Scientist: The target is a SET domain-containing protein from Gammaproteobacteria, or possibly one domain of it, and the design is a 74-residue minibinder.

Target sequence: MNYELEDVIDNLKYSDIRPSEIHGNGLFATDSIPEDTELGQLDGQLIPETLHHKMQLTLEWNAIEENVLLVRPYRTKYSYINHSRTPNLKLVGIPLRVITTRAVKSGEEFTLDYREEKLSKEYIDTKGKYYL

Starting binder: HKVTQRDVAKEFAKLIDLFKNAEKTSPEEFEKVFQRTVKGNREEKERGIVSAERADLLEEALERFREQFLKLKQ

Co-folded model of the target and the binder:
């Protein structure tokens, strides 16, 4: 079996994981991409938040709406998108789709504004709690 | 080329669906999917395709799903 990304599911087109000047590793464009281009959808299954807490799950998740979490068993490329106050990506819809907010040049780092993505902020603020 | 992580994720999705429909799910069907998911995850860990940390987290989650399912069927 041949796997090009070690423990990361390849769920976003036109992208590659590389060292980032923002933080750790980041996600980078492999092509020139027009505005409003969908790279892919976030992986996972919808689980009630109350059930997630009751079961003490330590899996990666995004909040979708009141009492609804998108929970995934393995890390994906989405996990490597770093924060910027001037992002070139946004999350849209249910299920969440990853879409460019402007044209992105090959080699440019993809970014999200974590403050506009409630799930990203909540995930960062609480990720230690979900280890238990 | 295959993505075996995706296969395990697919089994996990089936397990979640069975749990959500617990009243209509036989314990035998749940156990079958549970065992396939656990086996797949352990194989991925053994081959080094997923990190031990991630594989252990998933196995813990799977055990808790199983425990909760069994409580619902009592």
């Amino acid at each position: 079996m041949n796997y090009e990304l070690e423990d990361v599911i390849d769920n976003l087109k036109y992208s590659d994981i590389r060292p980032s000047e923002i933080h750790g590793n980041g996600l980078f464009a492999t092509d020139s991409i027009p505005e409003d281009t969908e790279l892919g959808q976030l992986d996972g299954q919808l689980i009630p938040e109350t059930l997630h807490h009751k079961m003490q799950l330590t899996l990666e998740w995004n909040a979708i709406e009141e009492n609804v979490l998108l929970v995934r068993p393995y890390r994906t490329k989405y996990s490597y998108i770093n924060h910027s106050r001037t992002p070139n990506l946004k999350l849209v819809g249910i299920p969440l789709r990853v879409i460019t907010t402007r044209a992105v040049k090959s080699g440019e780092e993809f970014t999200l504004d974590y403050r506009e993505e409630k799930l990203s902020k909540e995930y960062i603020d609480t990720k230690g709690k979900y280890y238990l | 080329h295959k993505v075996t992580q995706r296969d395990v994720a697919k089994e996990f999705a089936k397990l979640i669906d069975l749990f959500k429909n617990a009243e209509k799910t036989s314990p035998e069907e749940f156990e079958k999917v549970f065992q396939r998911t656990v086996k797949g995850n352990r194989e991925e860990k053994e081959r080094g395709i997923v990190s031990a940390e991630r594989a252990d987290l998933l196995e813990e989650a799977l055990e808790r799903f199983r425990e909760q399912f069994l409580k619902l069927k009592q």

Where do they meet?

Colleague: Binder helices 1 and 3 lie across target loops and a helix, on a surface that includes Gln45, Leu51, Met55, Leu59, Pro73 and Tyr74. All the structures are computed, and every binding outcome is judged from those modelled interfaces rather than measured.

Scientist: Each round starts from the best so far, the working design. What does Ala13Ser do?

Colleague: The variant is predicted to bind more weakly. Ala13 rests against target Gln45, while the serine version cannot be placed reliably. This spot may prefer a nonpolar side chain.

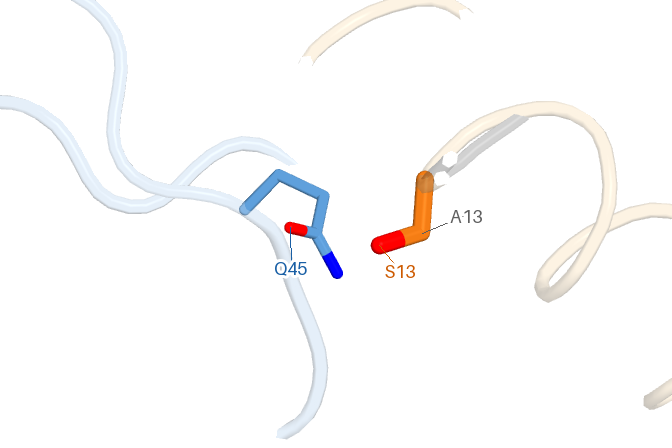
Ala13Ser is overlaid on the earlier pose beside target Gln45, with the old side chain gray, the new one orange and the target blue. The close-ups each come from a single predicted structure, whose polar contacts are dashed; the text counts only contacts that most of the models share.

Scientist: And Arg64Phe?

Colleague: That is predicted to bind far more tightly, and becomes the working design. Arginine touches target Met55 and hydrogen-bonds to Gln56, whereas phenylalanine lies against target Leu51 and Lys54. The ring probably suits the leucine and the lysine's hydrocarbon stem. Binder Phe19 also gains target Pro48, and binder Glu60 reaches target Thr58 and forms a salt bridge with Lys54.

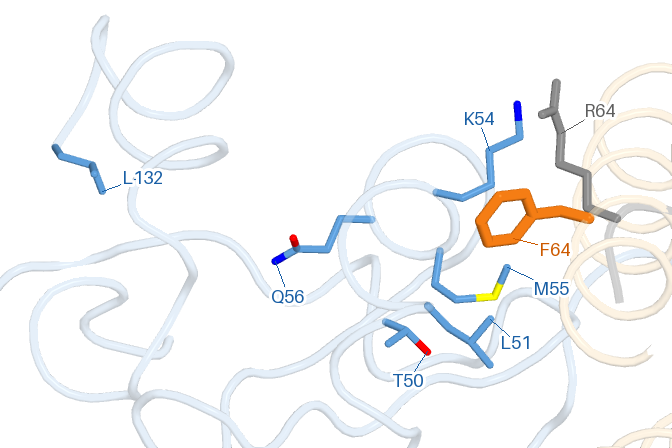
Arg64Phe is shown with target Leu51, Lys54, Met55 and Gln56.

Scientist: What about Gln5Ala/Glu44Leu/Phe65Ile?

Colleague: Predicted binding is tighter, so all three join Phe64 in the working design. Leu44 settles against target Tyr74, which the glutamate only grazes. Ala5 keeps target Ile9 and Tyr74, and Ile65 keeps target Leu51 and Met55. Nonpolar cover for the tyrosine may help, but no swap can be credited alone.

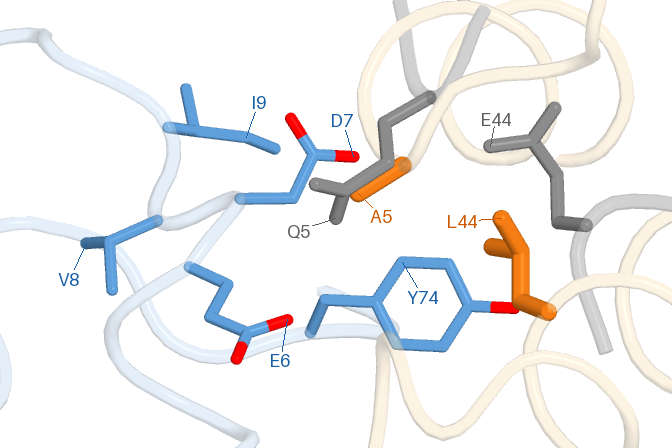
Gln5Ala and Glu44Leu appear with target Asp7, Ile9 and Tyr74.

Scientist: How does Phe12Tyr/Lys20Arg/Arg54Ala fare?

Colleague: It is predicted to bind far more weakly. In the working design, Phe12 nestles among target Gln45, Leu59 and Pro73, while Lys20 and Arg54 hydrogen-bond to the target backbone at Leu46 and Thr58, respectively. An added hydroxyl might be hard to bury, but the variant has no dependable pose to show which swap matters.

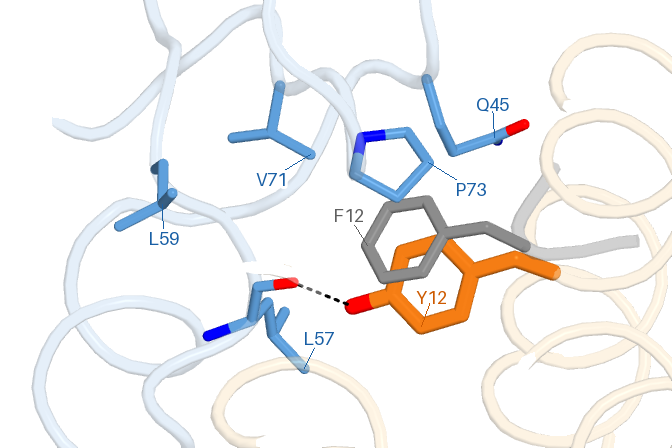
Phe12Tyr is shown with target Gln45, Leu59 and Pro73.

Scientist: And Ala5Lys/Ala13Ser/Leu57Arg?

Colleague: Weaker binding is predicted. Lys5 trades target Ile9 for Asp7, Ser13 makes a backbone hydrogen bond to target Gln45, and Arg57 stays on target Thr58. Binder Asp17 gains a hydrogen bond to that glutamine too, but binder Arg54 loses its backbone bond and nears the target's positive Arg75. The new polar contacts may not repay the loss of nonpolar ones.

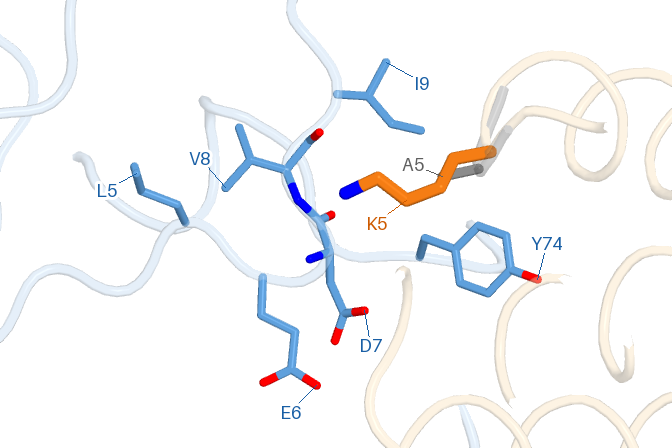
Ala5Lys appears with target Asp7, Ile9 and Tyr74.

Scientist: What happens with Phe19Gly/Leu57Val/Ile65Val?

Colleague: This one is expected to bind more weakly. Gly19 gives up the ring's contacts with target Pro48 and Leu51, and Val65 keeps Leu51 but loses target Met55. Val57 still meets target Thr58. The smaller residues probably leave the hydrophobic patch less covered, and glycine may also loosen the helix.

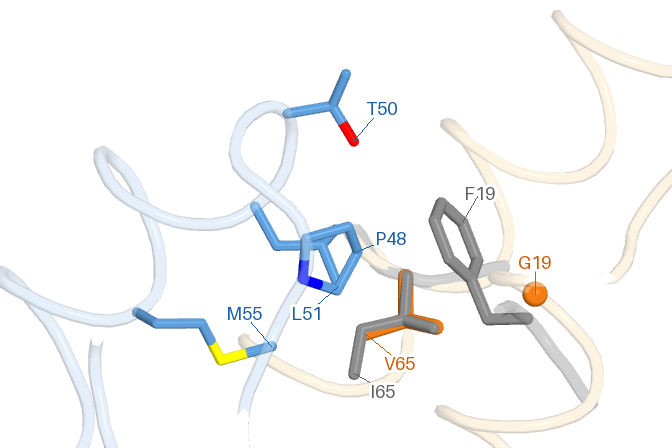
Ile65Val and Phe19Gly are shown with target Pro48, Leu51 and Met55.

Scientist: And Glu53Leu?

Colleague: Predicted binding is about the same, so the swap is not kept. Neither side chain has a lasting contact with the target, which likely explains it.

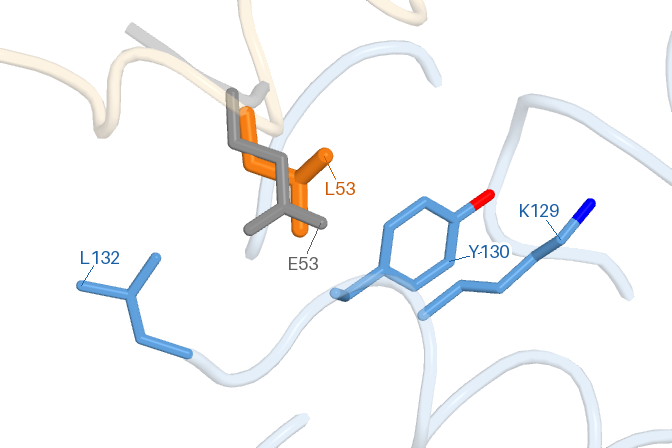
Glu53Leu appears with target Lys129, Tyr130 and Leu132.

Scientist: What does Ala13Val do?

Colleague: It leaves predicted binding essentially unchanged. Valine keeps target Gln45 and adds Gly44, while binder Ala9, Phe12 and Asp17 gain target Pro73, Val71 and Gln45, respectively. A slightly larger nonpolar group seems to fit, but the extra contacts bring no clear benefit, and alanine stays.

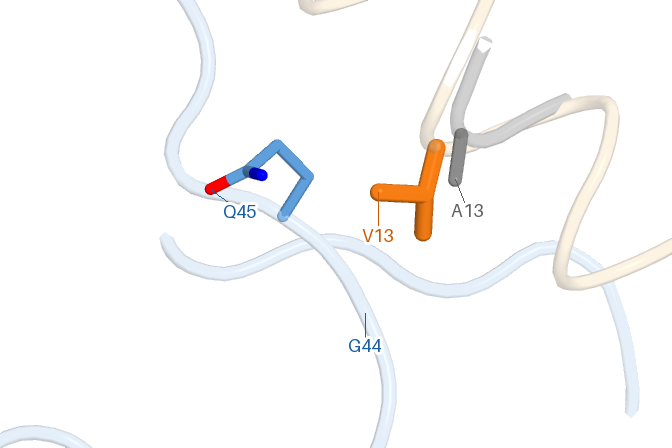
Ala13Val is shown beside target Gly44 and Gln45.

Scientist: How about Val8Trp/Gly48Ile/Leu57Ser?

Colleague: Far weaker binding is predicted, with no trustworthy placement of the binder. Beforehand, Val8 sits against target Tyr74, Gly48 brushes target Tyr3, and Leu57 leans on target Thr58. Tryptophan could crowd the site, or isoleucine could strain the binder's loop, but both ideas are conjecture.

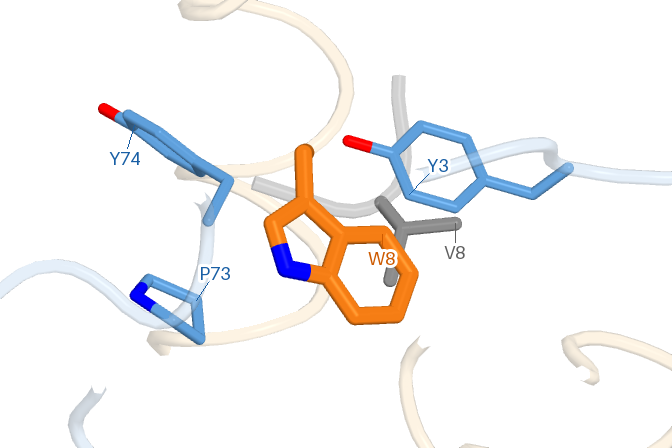
Val8Trp appears with target Tyr3, Pro73 and Tyr74.

Scientist: And the round with Arg6Trp/Ile49Thr/Ser51His?

Colleague: That variant is predicted to bind more weakly. Trp6 keeps target Ile9 but loses the salt bridge to Asp43, and His51 loses the serine's hydrogen bond to target Glu4. Thr49 remains against target Asp7. Leaving two acidic groups without these partners is a plausible cost.

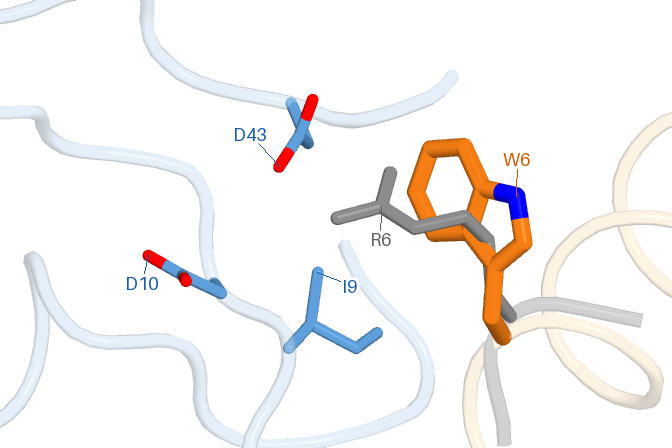
Arg6Trp is shown with target Ile9, Asp10 and Asp43.

Scientist: What about Glu60Thr?

Colleague: There is little change in predicted binding, and glutamate stays. Threonine keeps target Thr58 but drops the salt bridge to Lys54, suggesting that this charge pair contributes little.

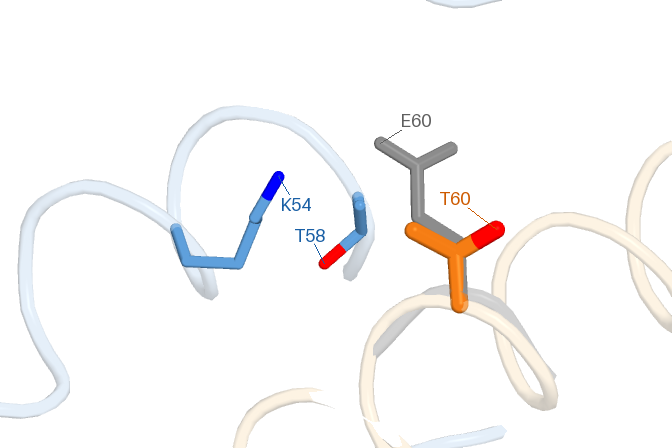
Glu60Thr appears beside target Lys54 and Thr58.

Scientist: And Ser51Thr/Leu57Met/Ile65Gln?

Colleague: The result is predicted to bind much more weakly. Thr51 loses target Glu4, while Met57 retains target Thr58. Gln65 only skims target Met55, where isoleucine covers both it and Leu51. Binder Phe19 and Lys20 also leave target Pro48, and binder Leu58 leaves target Leu59. A polar amide may unsettle the hydrophobic patch, though its effect is not isolated.

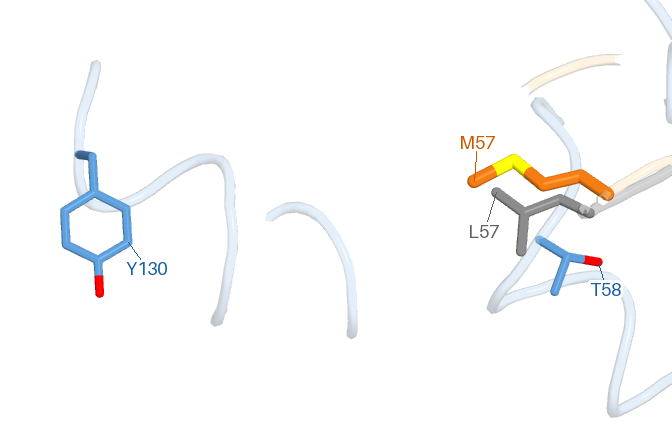
Leu57Met is shown with target Thr58 and Tyr130.

Scientist: How does Ile16Met/Phe19Asn/Gly48Ser compare?

Colleague: Predicted binding weakens. Met16 keeps target Gln45 but exchanges Ile47 for Leu51, and Asn19 hardly reaches target Pro48 and Leu51. Ser48 grazes target Leu5 instead of Tyr3, and binder Leu58 again loses target Leu59. Despite some gains elsewhere, poorer nonpolar cover may be responsible.

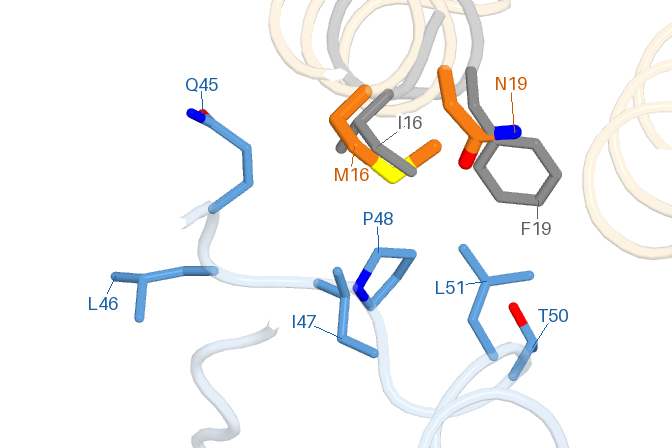
Ile16Met and Phe19Asn appear with target Gln45, Ile47, Pro48 and Leu51.

Scientist: And Arg6Lys/Leu57Met/Ala61Leu?

Colleague: It is predicted to bind far more weakly. Lys6 loses the bridge to target Asp43, and Met57 stays on target Thr58. Ala61 fits against target Met55 and Leu59, and leucine also reaches target Lys54 and Thr58. Yet binder Arg54, Leu58 and Glu60 lose contact with target Tyr74, Leu59 and Thr58, respectively. The added bulk may wedge helix 3 away, although the swaps cannot be separated.

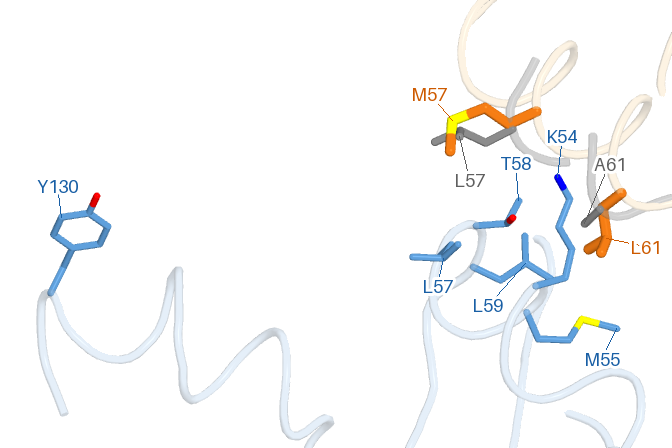
Ala61Leu and Leu57Met are shown with target Lys54, Met55, Thr58 and Leu59.

Scientist: What does Gln68Ile do?

Colleague: Modelled binding holds level, so glutamine remains. Both side chains touch target Leu51, and a more hydrophobic one apparently adds little here.

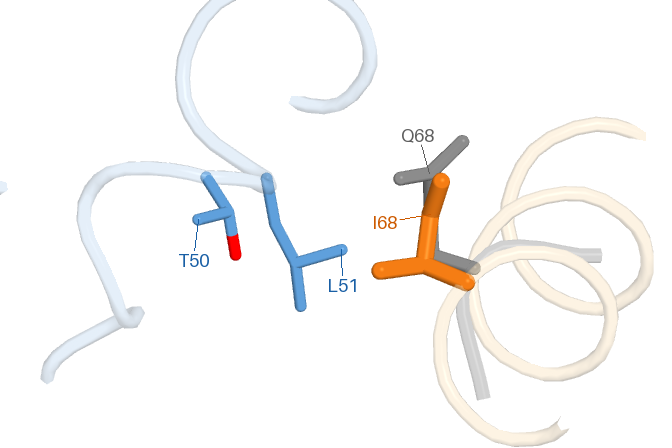
Gln68Ile appears beside target Thr50 and Leu51.

Scientist: And Ile49Ala?

Colleague: It is predicted to bind about as tightly, and is not carried forward. Isoleucine rests on target Asp7, whereas alanine hydrogen-bonds to it backbone to backbone, and binder Ala5 now touches it too. These changes may offset each other.

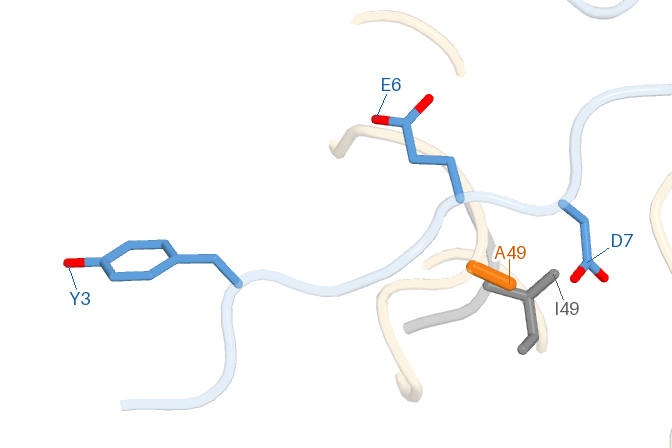
Ile49Ala is shown with target Tyr3, Glu6 and Asp7.

Scientist: What about Glu60Gln?

Colleague: No real shift in binding is predicted. Glutamine loses the salt bridge and only brushes target Lys54 and Thr58. Binder Arg54 also lets go of target Tyr74 and the Thr58 backbone and approaches Arg75, so similar movements probably do not explain the earlier losses by themselves.

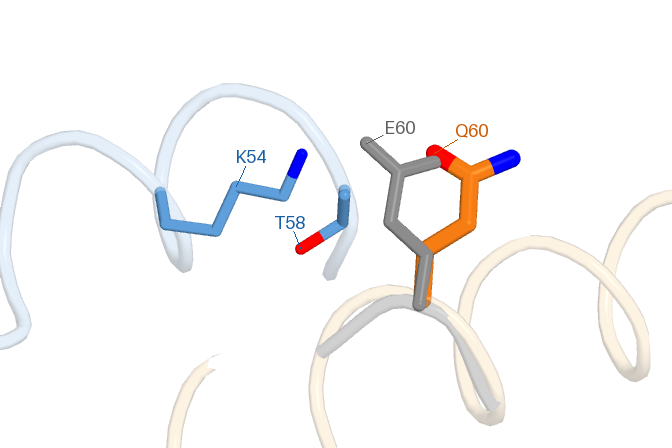
Glu60Gln appears beside target Lys54 and Thr58.

Scientist: Which design comes out best overall?

Colleague: The one carrying Gln5Ala/Glu44Leu/Arg64Phe/Phe65Ile. It is predicted to bind far more tightly than the start, with a confidently modelled interface.

Final binder: HKVTARDVAKEFAKLIDLFKNAEKTSPEEFEKVFQRTVKGNRELKERGIVSAERADLLEEALEFIREQFLKLKQ

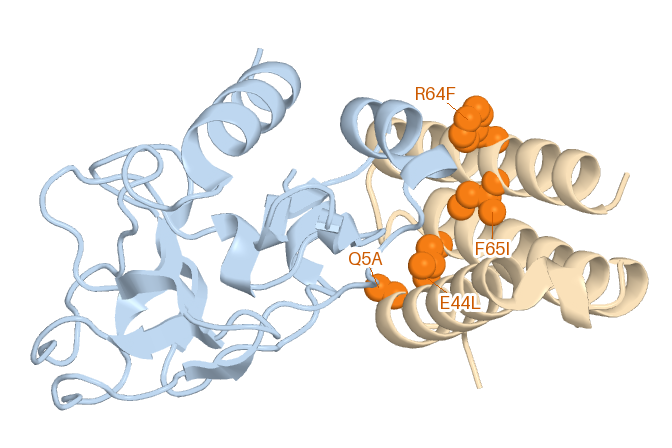
The whole complex shows the target in pale blue and the binder in pale orange, with side chains that differ from the start as orange spheres.

Scientist: So what does this target want from a binder?

Colleague: The predictions favor well-fitted nonpolar cover. The clearest case is binder Phe64 against target Leu51 and Lys54, with binder Phe19 and Ile65 extending the cover to target Pro48 and Met55. Binder Phe12, Ile16 and Leu58 span target Gln45, Ile47, Leu59 and Pro73, while binder Ala5, Val8 and Leu44 surround target Tyr74. Binder position 13 takes alanine or valine better than serine.

Combined swaps suggest, less firmly, keeping binder Ala61 small, Arg6 paired with target Asp43, and Ser51 paired with target Glu4. Binder positions 49, 53, 60 and 68 tolerate the single swaps tried. With the same caution about combined swaps, the predictions favor avoiding bulk at binder positions 8 and 61, and smaller or polar replacements for Phe19 and Ile65.